Substitutions in a minibinder against a HicB-like antitoxin

The target is a HicB-like antitoxin domain-containing protein from Candidatus Kuenenbacteria, possibly just one domain of it. The site spans a helical face and neighboring strands and loops.

Target sequence: MPYNFTKQIRVIIEKDEDGIYIASVPSLSGCHTQAKTYEKVVERIQQAAGLYLEVMRDKDQLKHLLAKREPSFLAVEDLAIRI

Starting binder, 94 residues: NEEKERANLKGRLILAVLLAQVEDGFVKKEVEKLREEIRKKKYLPESKVEKMILKLLKKIAKKFSKREKKRHLEAFKKEFSPEFVEKVEKIFAQ

All structures and changes in binding here are computed predictions, not measurements. Each variant is built on the best design so far, called the parent sequence, and compared with it. Residues belong to the binder unless marked as the target's.

The first variant makes N1->G at the terminus, A20->P in helix 1 and E68->F in helix 4. The starting binder has no reliable pose, so the old contacts are unknown. The variant is predicted to be a stronger binder and becomes the parent sequence. P20 rests against target R44, Q47 and A48, F68 covers target I22, H32, T33 and Q34, and G1 makes no lasting contact. The two rings may anchor the binder on both parts of the site.

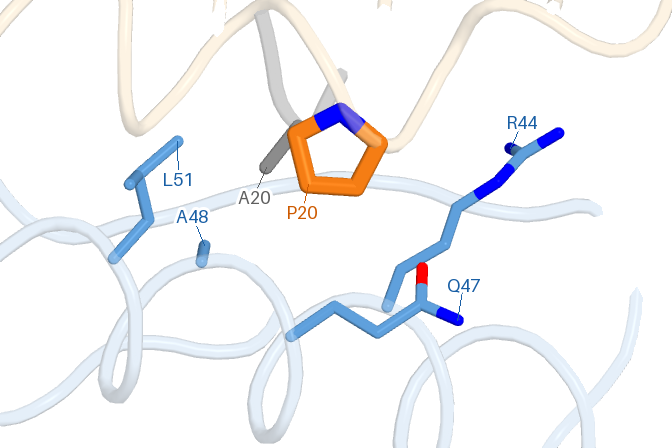
A20->P beside target R44, Q47, A48 and L51, with the old side chain gray, the new one orange and target residues blue. The close-ups each come from a single predicted structure, whose polar contacts are dashed; the description keeps to bonds found in a majority of the models.

L13->Y changes a helix 1 leucine lying against target Y52, V55 and M56, while F68->Y adds a hydroxyl to the ring over the target's strands. Compared with the parent sequence, this binder shows a loss of predicted affinity. Y68 keeps its packing and gains hydrogen bonds to target H32, but Y13 retains only target Y52. Poorer nonpolar packing at position 13 may outweigh the new bonds.

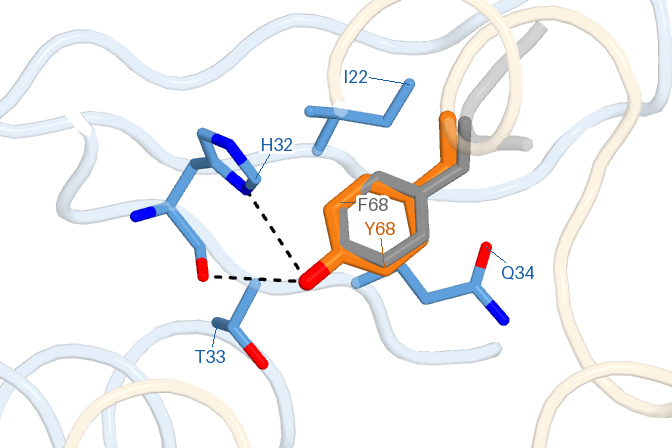
F68->Y with target I22, H32, T33 and Q34.

A16->E replaces an alanine touching target L51, and F68->Q replaces the ring on target I22 and H32. With these substitutions, the complex is expected to form much less readily. No dependable pose emerges, probably because both put polar groups where nonpolar ones were packed.

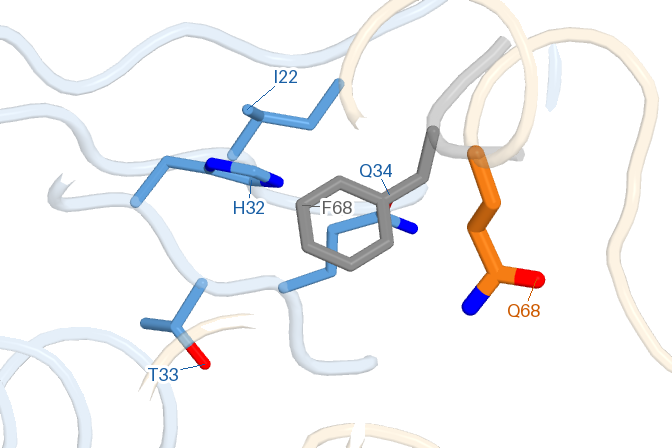
F68->Q with target I22, H32, T33 and Q34.

I38->L alters a helix 2 contact with target L51. It comes with R67->Y, at an arginine that lies along target D16 and I22 and forms a salt bridge with target E17. The predicted effect on binding is unfavorable. The binder's placement becomes uncertain, plausibly because an acidic patch loses its positive partner.

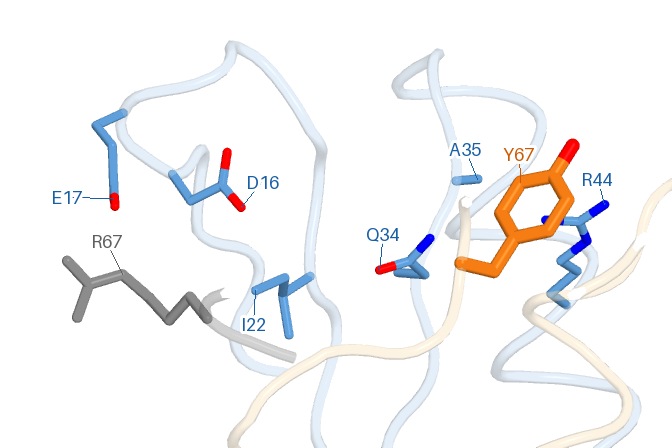
R67->Y overlaid on the parent pose, near target D16, E17 and I22.

Q21->V replaces a glutamine that hydrogen-bonds to target T33 and touches target R44, and V88->I sits in helix 5 with no steady target contact. The pair is expected to strengthen the complex, and both are carried forward. V21 packs against target Q34, while I88 stays out of contact. N8 and L9 now reach target K59, and R12 packs against target D58. Meanwhile I38, R39 and F68 let go of target L51, E54 and I22, respectively. Helix 1 may be settling more favorably along the target.

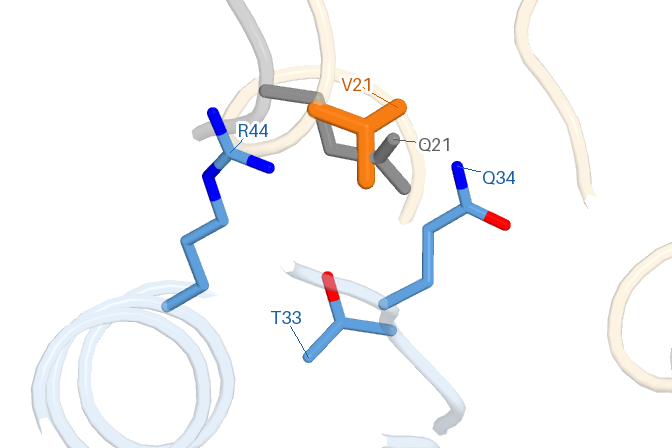
Q21->V with target T33, Q34 and R44.

The next variant combines P20->Q, F64->H and R71->K. P20 nestles against the target helix, with a backbone hydrogen bond to target R44, and F64 grazes target Q34. R71 forms a salt bridge with target E14, hydrogen-bonds to target S24 and leans on target H32. Modelled binding deteriorates sharply, leaving no trustworthy pose. Losing proline's compact fit or arginine's reach could each be responsible.

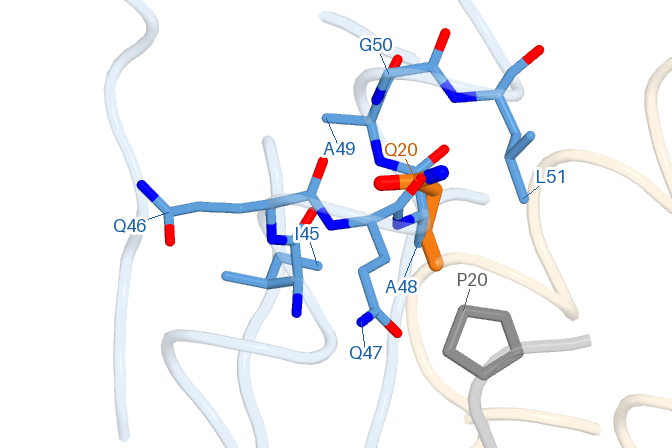
P20->Q overlaid on the parent pose, near target Q47, A48 and L51.

L13->H changes the leucine on target Y52, V55 and M56. S65->T changes a loop serine that hydrogen-bonds to target D16 and Q34 and touches target I20. This variant is predicted to be a far weaker binder than the parent sequence. Its pose is unresolved. Histidine may be too polar for its patch, and threonine's methyl may crowd the loop.

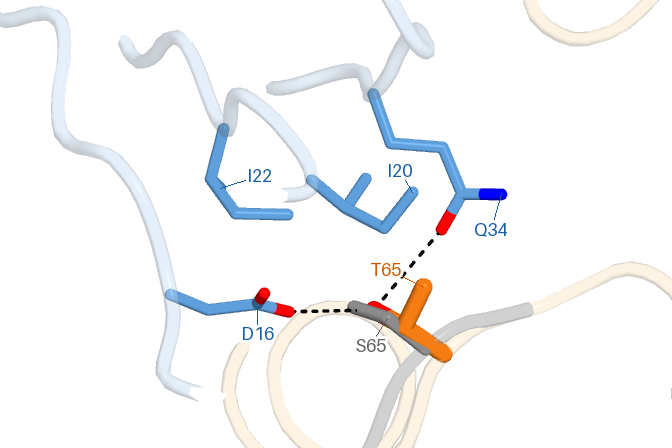
S65->T with target D16, I20, I22 and Q34.

L9->Q and A16->V alter helix 1 where it meets target K59 and L51, respectively. Relative to the parent sequence, the binder shows a large loss of computed affinity and cannot be placed reliably. Position 16 may lack room for a branched side chain, and glutamine may pack less well along the lysine.

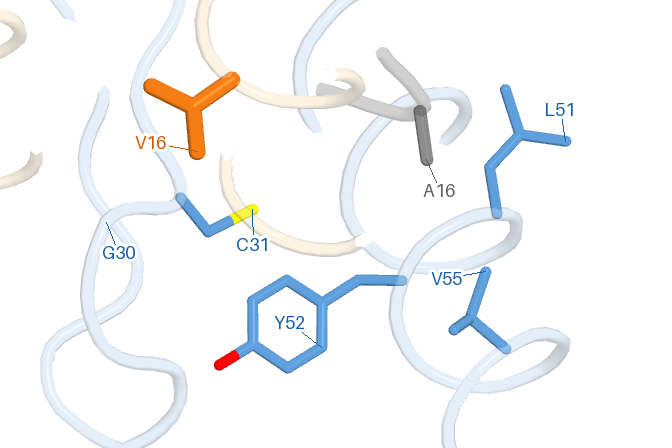
A16->V overlaid on the parent pose, near target L51, Y52 and V55.

L13->R and L19->K replace two leucines, the first against target Y52, V55 and M56 and the second against target L51. With both, the complex is predicted to form far less readily. No clear binding mode remains, likely reflecting the cost of burying charges against a nonpolar surface.

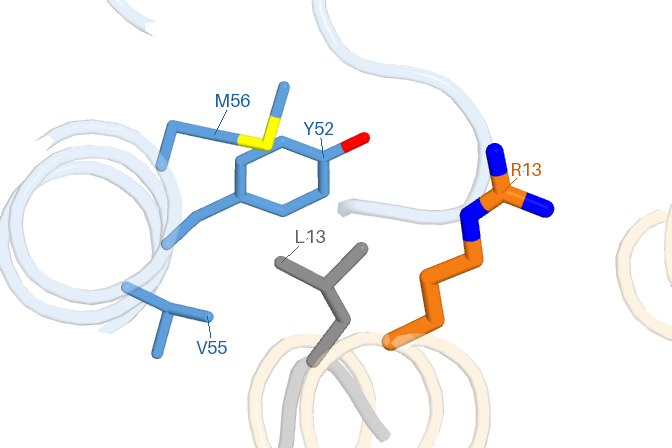
L13->R overlaid on the parent pose, near target Y52, V55 and M56.

P20->E, E23->Y and F68->Y change the proline on the target helix, a loop glutamate paired with target R44, and the ring on target H32, T33 and Q34. Predicted binding falls steeply, and the pose is uncertain. Removing both the proline packing and the salt bridge at target R44 is a possible cause, though Y68 may contribute.

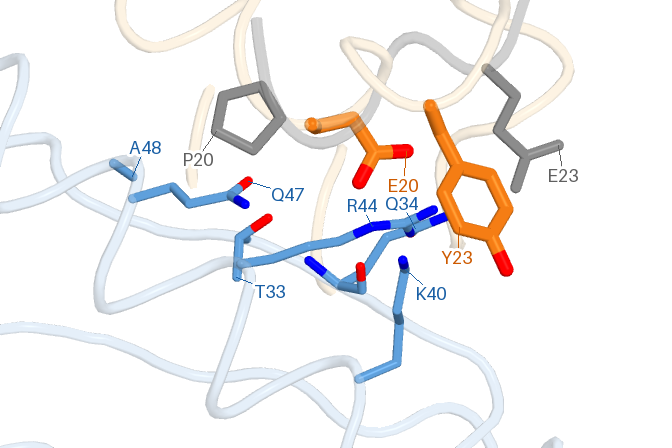
P20->E and E23->Y overlaid on the parent pose, near target R44, Q47 and A48.

L9->F, R12->W and R35->Q come together. L9 touches target K59, R12 lies on target V55 and pairs with target D58, and R35 in helix 2 pairs with target E54. The computed effect is strongly unfavorable, with no settled pose. The salt bridges can no longer form, and the bulky rings may fit poorly along helix 1.

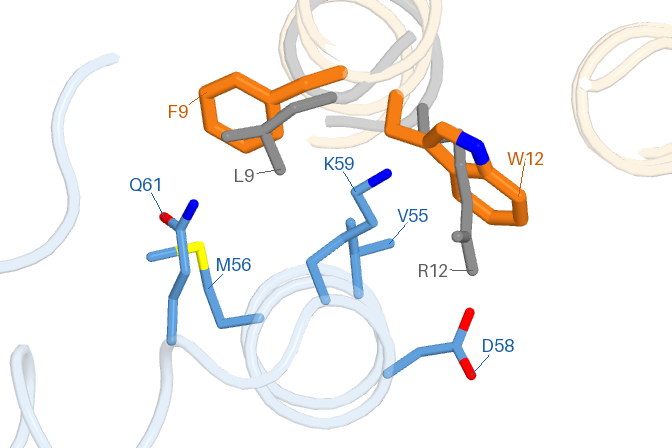
R12->W and L9->F overlaid on the parent pose, near target V55, D58 and K59.

L13->A and P20->V change residues packed against the target's helical face, and R67->P replaces the partner of target E17. Together they are expected to weaken the complex greatly. No reliable arrangement is found. Alanine probably leaves a gap, while proline at 67 removes a charge and may disturb helix 4.

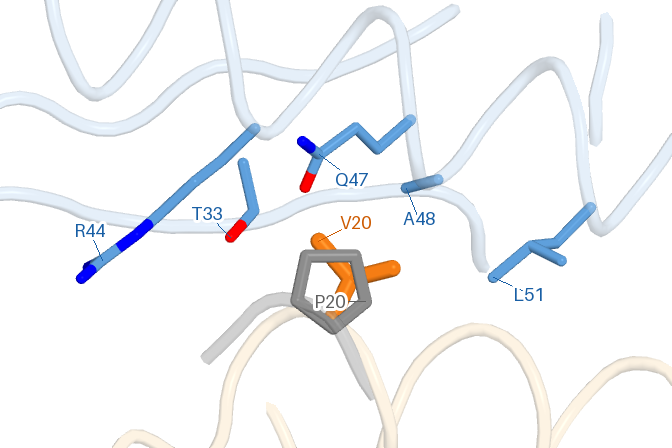
P20->V with target R44, Q47, A48 and L51.

I38->L returns, at a position now without steady target contact, alongside A75->S in helix 4, where alanine just brushes target G30. This variant is predicted to be a much stronger binder and becomes the parent sequence. S75 hydrogen-bonds to target H32, F68 regains target I22, and L38 stays off the target. The small hydroxyl seems well placed for the histidine, although L38 could help through the binder's own packing.

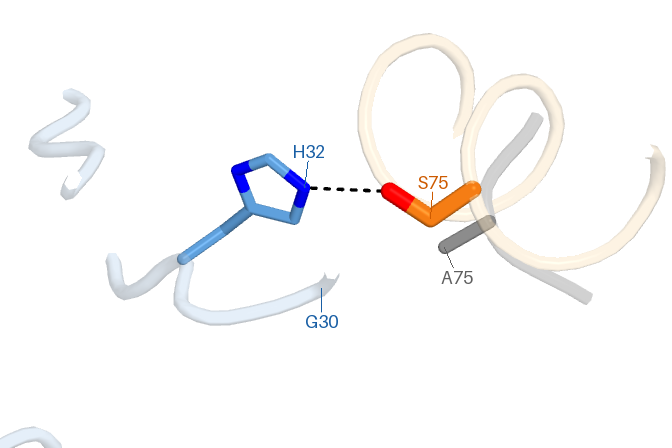
A75->S with target G30 and H32.

H72->N and E79->W alter helix 4, where H72 rests on target H32 and E79 skims target S29. Against the parent sequence, this binder shows a large drop in predicted affinity. The pose changes: N72 hardly reaches target H32, and W79 lands on target Y52, V55 and K59. Tryptophan may be competing for the surface that helix 1 occupied.

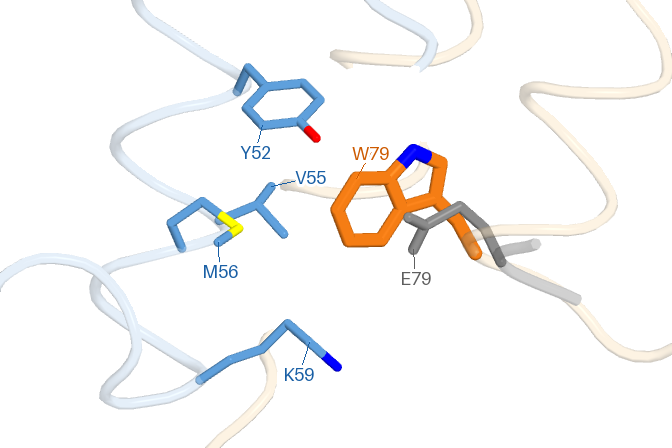
E79->W with the parent overlaid on the variant's pose, near target Y52, V55, M56 and K59.

S65->T and R67->H change the serine bonded to target D16 and Q34 and the arginine now paired with target E14 and E17. With these, the complex is expected to form much less readily. T65 only grazes target Q34, and H67 makes faint contact with target D16 and Q34. The lost hydrogen bonds and salt bridges likely explain the decline.

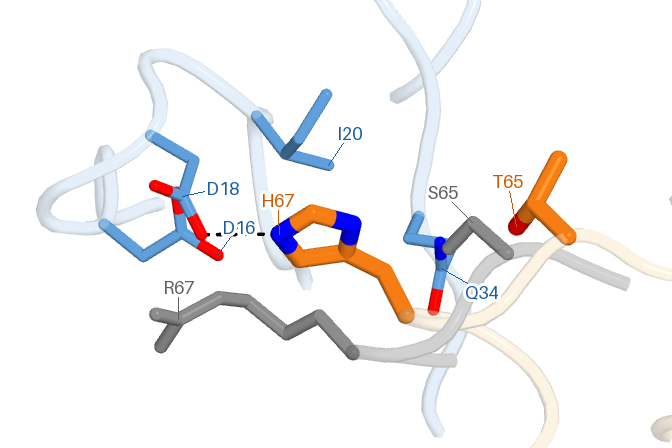
R67->H and S65->T with the parent overlaid on the variant's pose, near target D16, I20 and Q34.

R35->I replaces the partner of target E54, and F68->L replaces the ring on target I22, H32, T33 and Q34. Predicted binding holds about steady, and the parent sequence is retained. L68 covers the same residues, I35 has no lasting contact, and V21 and R67 stop packing against target Q34 and D16, respectively. Neither an aromatic ring at 68 nor the salt bridge at 35 appears essential.

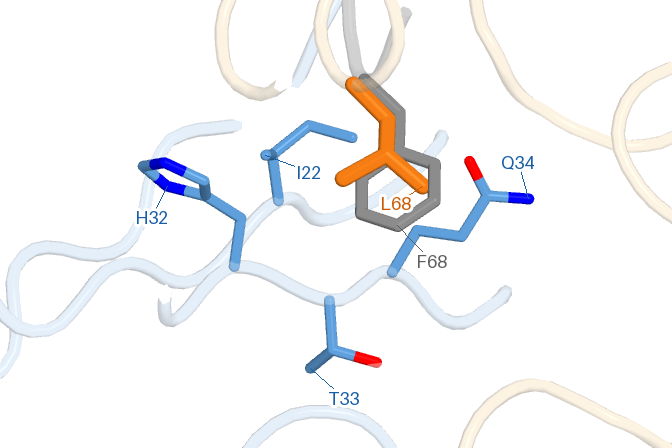
F68->L with target I22, H32, T33 and Q34.

V21->F enlarges the valine against target Q34, and S65->I replaces the serine bonded to target D16 and Q34. The modelled effect is strongly unfavorable, and the binder has no well-defined placement. Isoleucine lacks serine's hydroxyl, and both larger side chains may crowd target Q34.

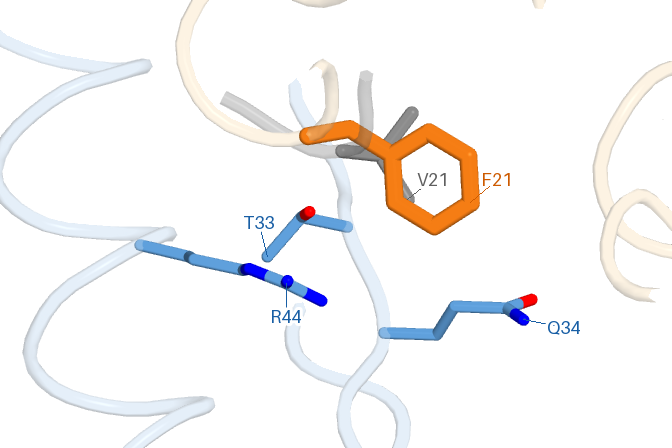
V21->F with target T33, Q34 and R44.

The best design carries N1->G, A20->P, Q21->V, I38->L, E68->F, A75->S and V88->I, and is predicted to bind far better than the start.

Final sequence: GEEKERANLKGRLILAVLLPVVEDGFVKKEVEKLREELRKKKYLPESKVEKMILKLLKKIAKKFSKRFKKRHLESFKKEFSPEFVEKIEKIFAQ

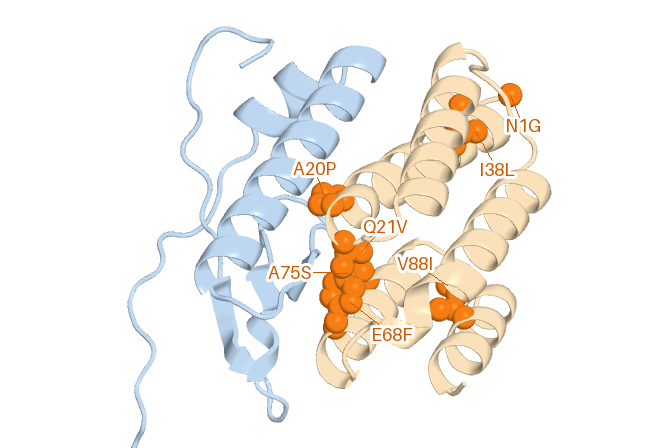
The final complex, with the target pale blue, the binder pale orange and side chains that differ from the start as orange spheres.

On the target's helical face, the predictions favor modestly sized nonpolar side chains along helix 1: L13 and V17 around target Y52, A16 and L19 on target L51, and P20 against target R44, Q47 and A48. Salt bridges flank this strip, from R12 to target D58 and from E23 to target R44.

Across the target's strands and loops, they favor V21 beside target Q34, a small hydrogen-bonding S65 at target D16 and Q34, and arginines at 67 and 71 facing the acidic patch around target E14. Position 68 accepts phenylalanine or leucine, while H72 and S75 engage target H32.

The predictions disfavor charges or bulky rings in the nonpolar strip, branched residues at 65, loss of the helix 4 arginines, and tryptophan at 79. Every variant combines substitutions, so each preference at a single position remains an inference.